Mutational analysis of a minibinder designed against small ribosomal subunit protein uS9

The target was bacterial small ribosomal subunit protein uS9.

Target sequence: MAAVVEEALGTGRRKTSVARVRVRAGSGKITINSRELDEFFRVPQDRNAVLAPLDHCEVRENVDVIIRVHGGGTTGQAGACMQGIARALMKHDSDLEPKLRERNFLSRDSRMKERKKPGLHGARRGTQFSKR

Starting binder sequence: SEEERILRIFLRDLREDYEEFVEDVRKALRNEDEEEIERRVRKLTREYLILVRFSIEDFIEEMAQ

Modelled complex:
């Protein structure tokens, strides 16, 4: 009875494309804007980009993926989907995080705070809320 | 109830959309170039509004079931 599906939400962005991805336990069903993956992405490179995080994590047959995507061209949309899937997968099963980082599927800004911002000085100086 | 659950998911979705947007805007404001700040914030705002629209559409579809 407690088999109520808890879904994980992930967003992806590439150029002007935006994707919202929901991942839930399932049997490998992938829908994009209510269409099948092969129907929506006809170029093999784009389809492979969408499948990459699922295949790399070896969960493709264990989850269902539901995507809304808007904006940009098909290649940008595929990239947005890929990033959204990766982010949703990390929330779905946090044990997947190392695999997702091996291939840079999460490539926003999670660890990339090494870049210094010289000259950044404002009213907020000295009081960023530090996290424990 | 099912309606309360659908509402809770919708509110969670909106909160996550908003929090990510605020964090991204904060990062954009650290840039030294005001034209670049404006460009990034405009882009982020457009993206945020698209995500909110997705969340609203999902909410409406779920409540219609």
């Amino acid at each position: 009875m407690a088999a109520v599906v808890e879904e994980a939400l992930g967003t992806g962005r590439r150029k002007t494309s935006v994707a919202r991805v929901r991942v839930r336990a399932g049997s490998g069903k992938i829908t994009i804007n209510s269409r099948e993956l092969d129907e929506f992405f006809r170029v093999p490179q784009d389809r492979n980009a969408v499948l990459a995080p699922l295949d790399h994590c070896e969960v493709r047959e264990n989850v269902d993926v539901i995507i809304r995507v808007h904006g940009g061209g098909t290649t940008g949309q595929a990239g947005a989907c890929m990033q959204g899937i990766a982010r949703a997968l990390m929330k779905h099963d946090s044990d997947l995080e190392p695999k997702l980082r091996e291939r840079n599927f999460l490539s926003r800004d999670s660890r990339m705070k090494e870049r210094k911002k010289p000259g950044l000085h404002g009213a907020r100086r000295g009081t960023q809320f530090s996290k424990r | 109830s099912e309606e309360e659950r659908i509402l809770r998911i919708f509110l969670r979705d909106l909160r996550e959309d908003y929090e990510e947007f605020v964090e991204d805007v904060r990062k954009a404001l650290r840039n030294e170039d005001e034209e670049e700040i404006e460009r990034r914030v405009r882009k982020l705002t457009r993206e945020y509004l698209i995500l909110v629209r997705f969340s609203i559409e999902d909410f409406i579809e779920e409540m219609a079931q």

All structures and binding outcomes described here were computed predictions, and none was measured.

With E47→R, predicted binding came out much weaker than for the parent sequence, initially the starting binder. E47, in the binder's second helix, had lain against target V18 and formed a salt bridge with target R13. The mutant could not be placed reliably, possibly because the new positive charge repelled R13.

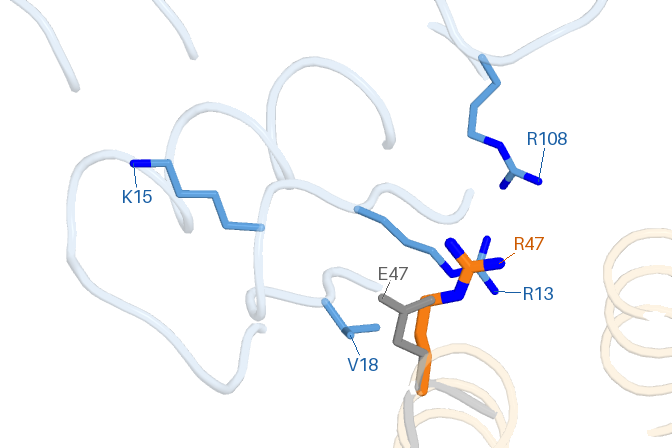
E47→R overlaid on the parent pose near target R13, K15, V18 and R108, with the old side chain gray, the new one orange and target residues blue. In every panel, a dashed line is a polar contact in that particular model; the text goes by what most predictions agree on, which may be fewer bonds.

There was reason to expect that E57→Y made binding much weaker. The mutation replaced a second-helix glutamate, paired with target R68, by a bulky neutral ring. No dependable complex emerged, so the effects of charge and size could not be separated.

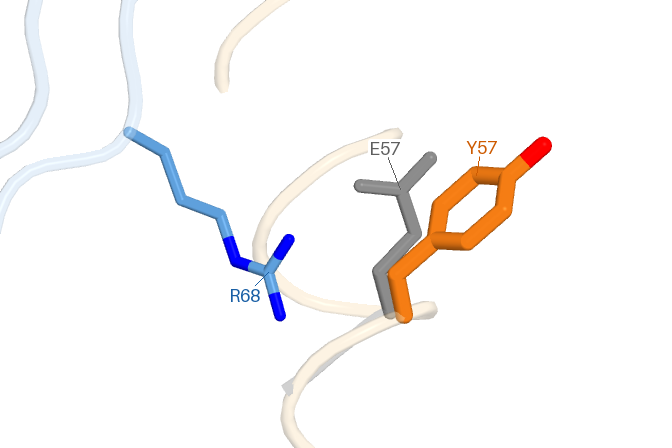
E57→Y overlaid on the parent pose beside target R68.

R12→E + F54→Y + S55→A in the binder greatly weakened predicted binding. Binder F54 had contacted target V18, A19, R20 and R68 through H70, but in the shifted pose tyrosine retained only V18 and H70. Alanine could not keep the serine's hydrogen bond to target R20. In the first helix, E12 rested on target L9, whereas the arginine had sat near the like charge of target R22. No single mutation could be blamed.

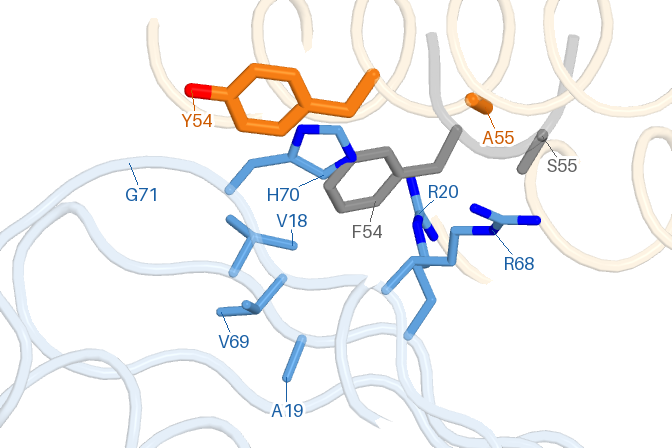
F54→Y and S55→A among target V18, R20, R68 and H70.

With L51→M, modelled binding came out weaker than for the parent sequence. The second-helix leucine had packed against target T11, V18 and R20. Methionine kept T11 and V18, added A19 and made a backbone hydrogen bond with R20 as the binder shifted. A branched side chain may have fitted this strand surface better than a flexible one.

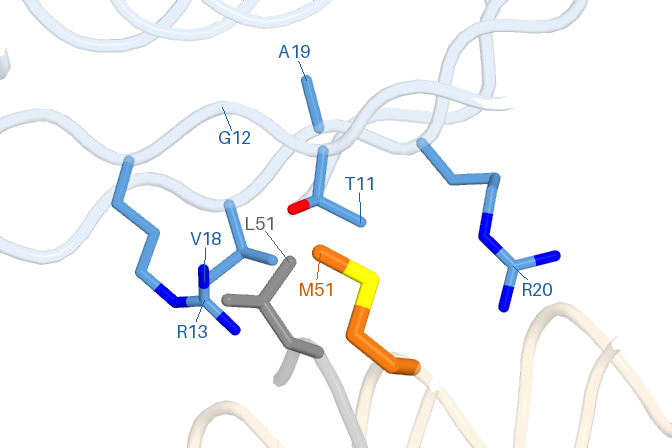
L51→M beside target T11, V18, A19 and R20.

There was reason to expect that E20→Q made binding neither stronger nor weaker, and it was not retained. The first-helix glutamate had hydrogen bonded to target T11 and paired with target R13 and R87. The pose moved and the neutral glutamine held no stable contact, suggesting that those interactions contributed little overall.

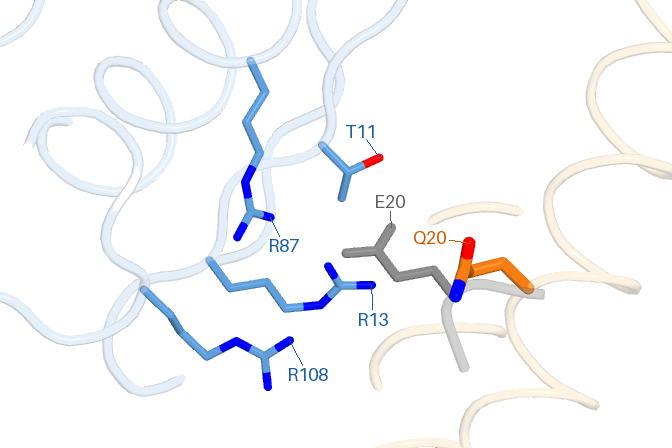
E20→Q near target T11, R13, R87 and R108.

D13→F + E16→V + F54→W in the binder sharply weakened computed binding. The first-helix mutations removed salt bridges to target R22 and K91, respectively; F13 made no lasting contact, and V16 only grazed target L9 and T11. In the altered pose, tryptophan reached just target V18 and H70, as tyrosine had. The lost charges, the larger ring or both could have been responsible.

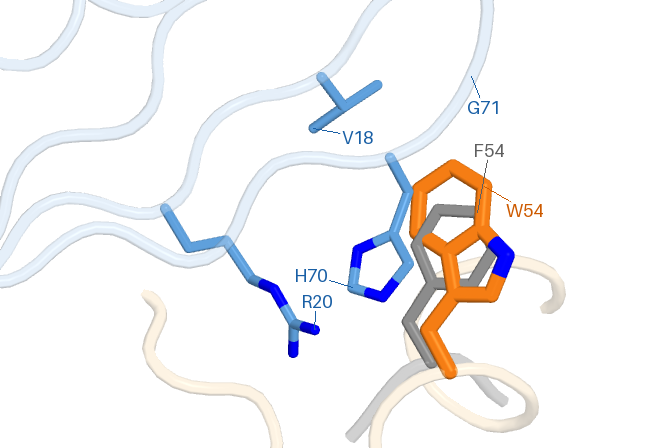
F54→W near target V18, R20 and H70, with the old binder overlaid on the new pose.

With R12→E + E47→I + F54→A, predicted binding came out far weaker than for the parent sequence. The mutations reversed a charge near target R22, removed the partner of target R13 and deleted the ring lying on target V18 and H70. The mutant had no reliable placement, and the individual effects remained unresolved.

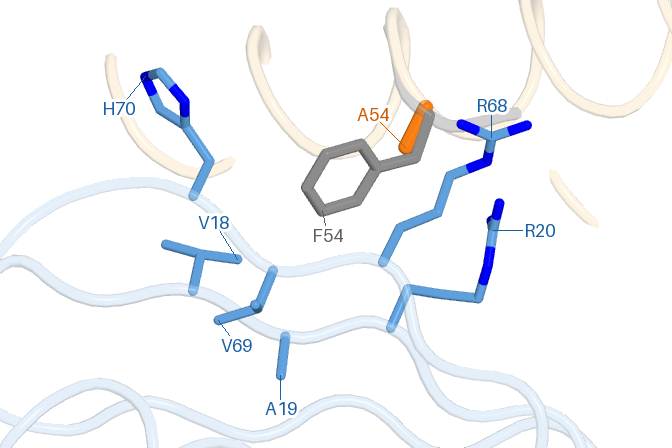
F54→A overlaid on the parent pose near target V18, R20, R68 and H70.

There was reason to expect that D17→I made binding stronger, and this mutant became the parent sequence. The first-helix aspartate had made no stable contact, and isoleucine only brushed target R20. Elsewhere, binder I9 settled against target E7, binder R12 hydrogen bonded to the E7 backbone, and binder D13 exchanged target R22 for R20. The benefit may therefore have been indirect, with a nonpolar, more helix-compatible residue seating the first helix better.

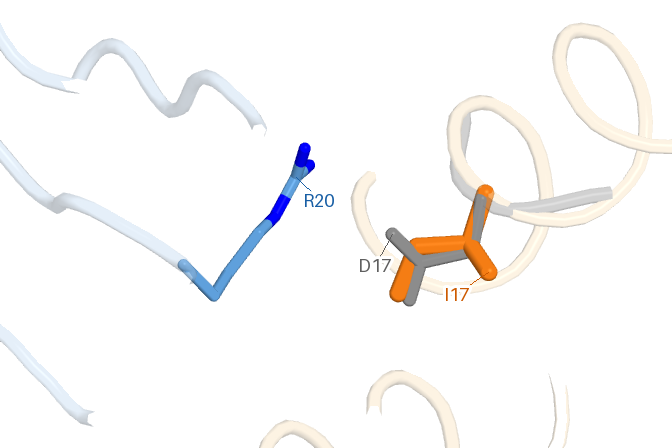
D17→I beside target R20, with the old binder overlaid on the new pose.

R5→Q + E16→L + R46→Q in the binder greatly weakened modelled binding. Binder R5 had paired with target E7, and binder E16 with target R20 and K91. The neutral replacements lost these salt bridges, and the pose shifted. Because binder R46 had only skimmed target H70, the first-helix losses seemed the likelier cause, although neither was tested alone.

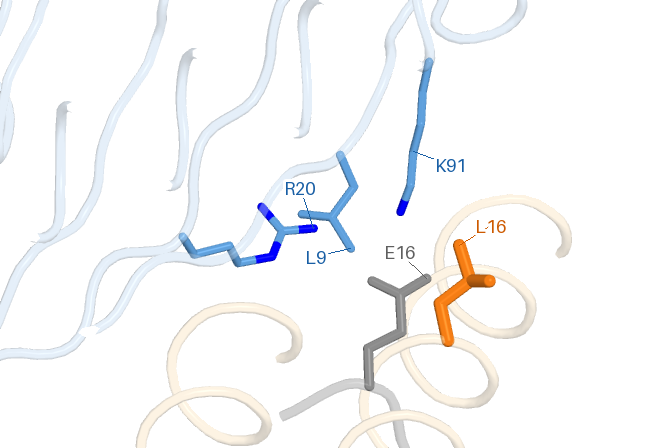
E16→L near target L9, R20 and K91.

With E47→F, predicted binding came out about equal to that of the parent sequence, which was kept. The ring gave up the salt bridge to target R13 but lay against target R13, T16 and V18 in a shifted pose. Packing apparently compensated for the ion pair, suggesting that arginine had done harm here through its positive charge.

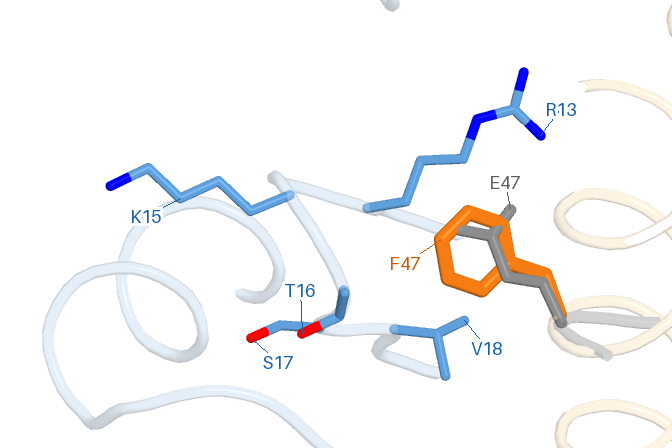
E47→F beside target R13, T16 and V18.

There was reason to expect that R12→H + E38→D + R40→V made binding much weaker. Binder R12 had engaged target E6 and the backbone of E7, binder E38 had paired with target R132, and binder R40 had grazed target M112. The shorter replacements might have fallen short of these partners, but the complex was too uncertain to tell.

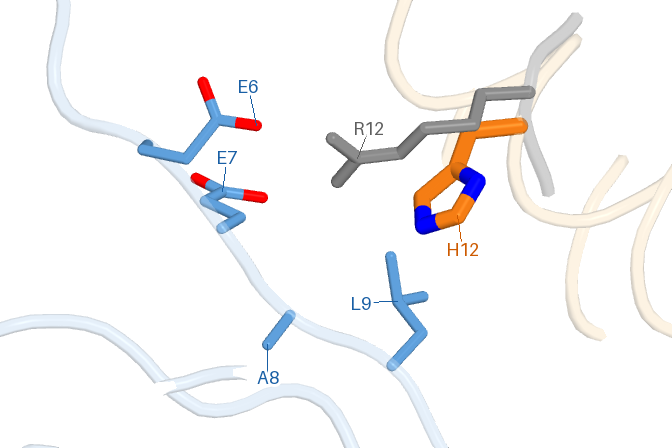
R12→H overlaid on the parent pose near target E6, E7, A8 and L9.

L51→A in the binder severely weakened predicted binding. Where leucine had covered target T11, V18 and R20, alanine kept only a glancing contact with R20. Its methyl group probably left a gap in the middle of the interface.

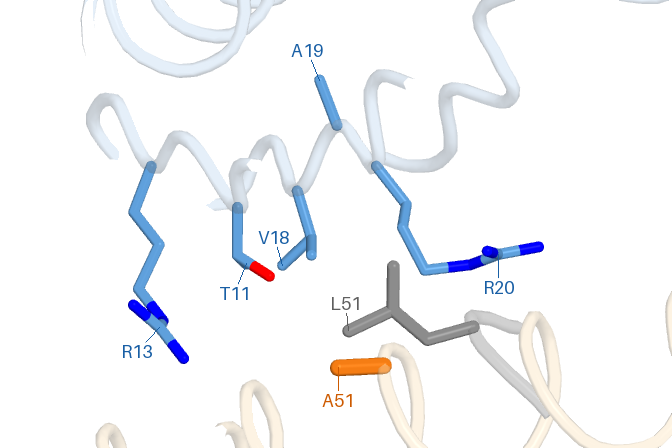
L51→A near target T11, V18 and R20.

With L51→R, computed binding came out far weaker than for the parent sequence. No trustworthy complex was obtained. Arginine would have put a long, positive side chain on target V18, close to target R13 and R20. Together with the methionine and alanine mutants, this suggested that both nonpolar character and shape mattered here.

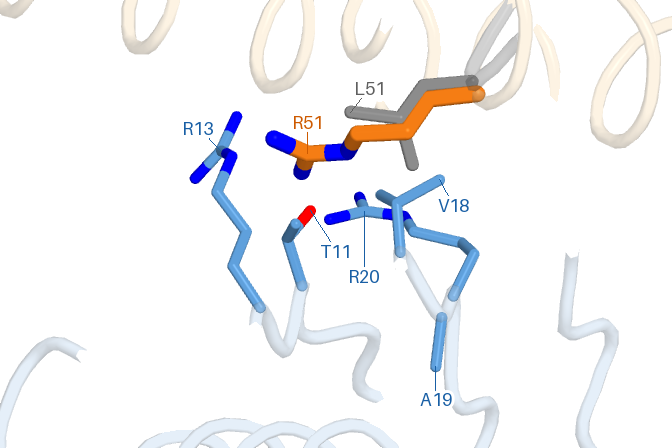
L51→R overlaid on the parent pose near target T11, R13, V18 and R20.

There was reason to expect that V41→I left binding essentially unchanged, and it was not adopted. Neither side chain at this second-helix position held a contact with the target, so the extra carbon presumably had little to act on.

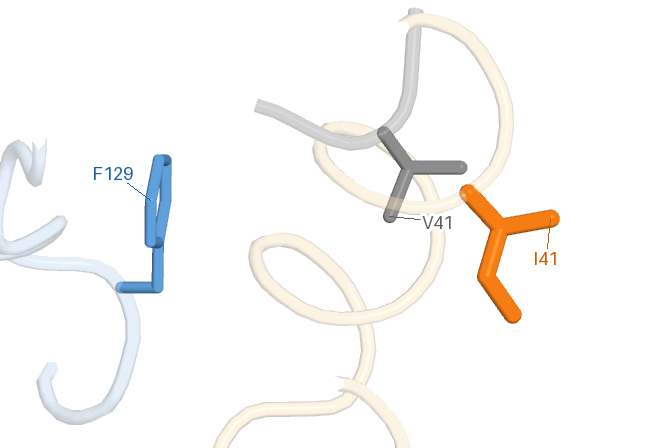
V41→I with target F129.

R8→Q in the binder left predicted binding about as it was, and the parent sequence was kept. Neither residue at this first-helix position engaged the target consistently, so the charge appeared dispensable.

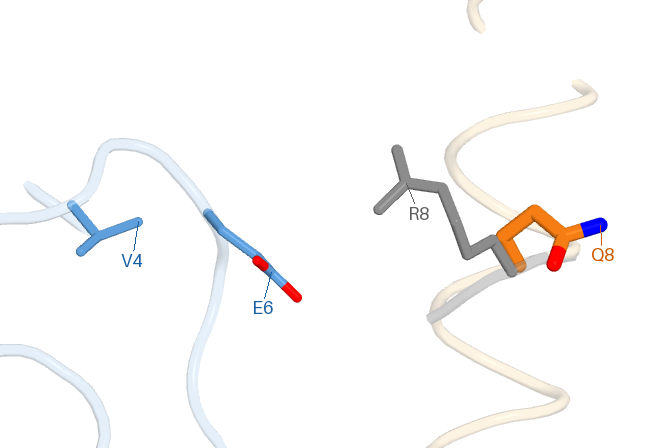
R8→Q with target V4 and E6.

With R42→A + F54→D + E62→R, modelled binding came out stronger than for the parent sequence, and all three mutations were carried forward. Binder position 42 made no stable contact before or after. Aspartate 54 gave up the ring's contacts with target R20 and V69, but still packed against target R68 and H70 and added a hydrogen bond to H70. The charge reversal at binder position 62 turned a likely repulsion from target E7 into a salt bridge, at the cost of losing the pairing with target R24 and placing like charges near R22 and R24.

As the pose shifted, binder I17 came to rest on target L9 and binder D13 regained target R22, while binder E57 and D58 lost their salt bridges to target R68. The gain could not be assigned to one mutation, but an aromatic ring at position 54 was evidently not essential.

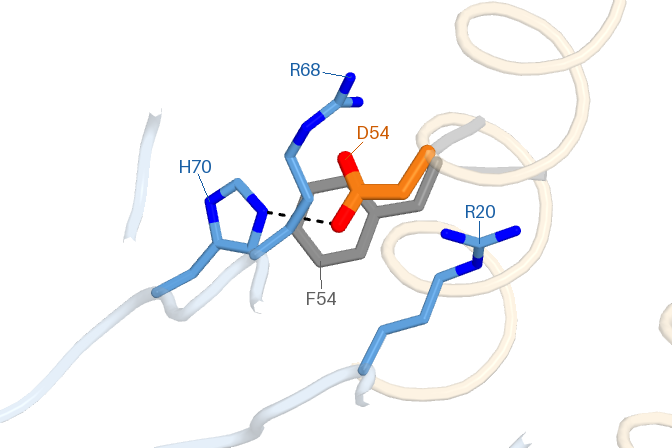
F54→D beside target R20, R68 and H70, with the old binder overlaid on the new pose.

There was reason to expect that R5→E + I9→E + D54→E made binding much weaker. Binder R5 had paired with target E6 and E7, and binder I9 had lain against E7, so two new acids beside this acidic loop plausibly caused repulsion. Lengthening D54 might also have disturbed its hydrogen bond to target H70. Without a reliable structure, these possibilities could not be distinguished.

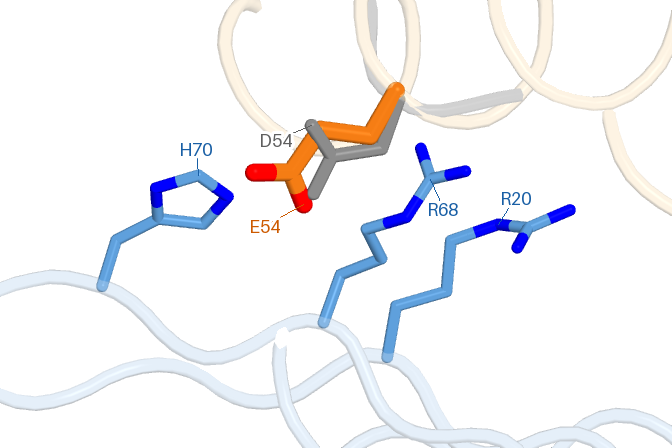
D54→E overlaid on the parent pose near target R20, R68 and H70.

The best design overall carried D17→I + R42→A + F54→D + E62→R. Its interface was modelled with confidence, and its predicted binding was much stronger than that of the starting binder.

Final binder sequence: SEEERILRIFLRDLREIYEEFVEDVRKALRNEDEEEIERRVAKLTREYLILVRDSIEDFIERMAQ

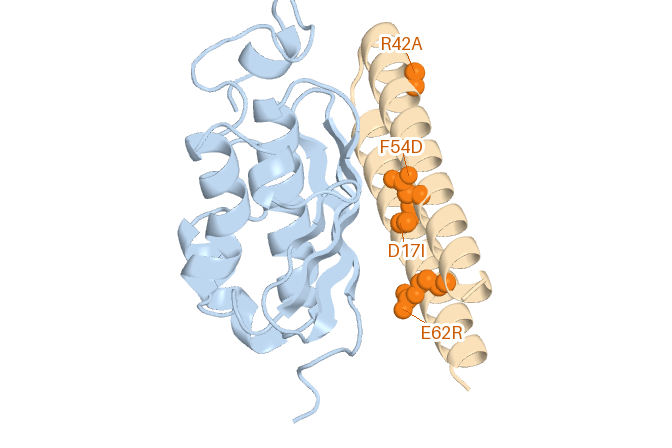
The final complex, with the target pale blue, the binder pale orange and side chains that differ from the start shown as orange spheres.

Overall, the predictions favored a nonpolar center surrounded by complementary charges. Binder L51, on target T11, V18 and R20, was preferred to every replacement tried, and I50 packed alongside it on target V18 and H70. Isoleucine was better than aspartate at binder position 17, where it finally met target L9. Position 47 accepted glutamate or phenylalanine beside target R13, and position 54 accommodated a short acid at target H70.

Around this center, binder D13 and D58 paired with target R20 and R22, and binder E16 with target K91, while binder R5, R12 and R62 engaged the acidic loop at target E6 and E7. Support for these pairings came only from modelled contacts and combined mutations. The predictions argued against arginine at binder positions 47 and 51, a smaller residue at 51 and tyrosine at 57, and less directly against larger rings at 54 and acids facing the acidic loop. Conservative mutations at binder positions 8, 20 and 41 made little difference.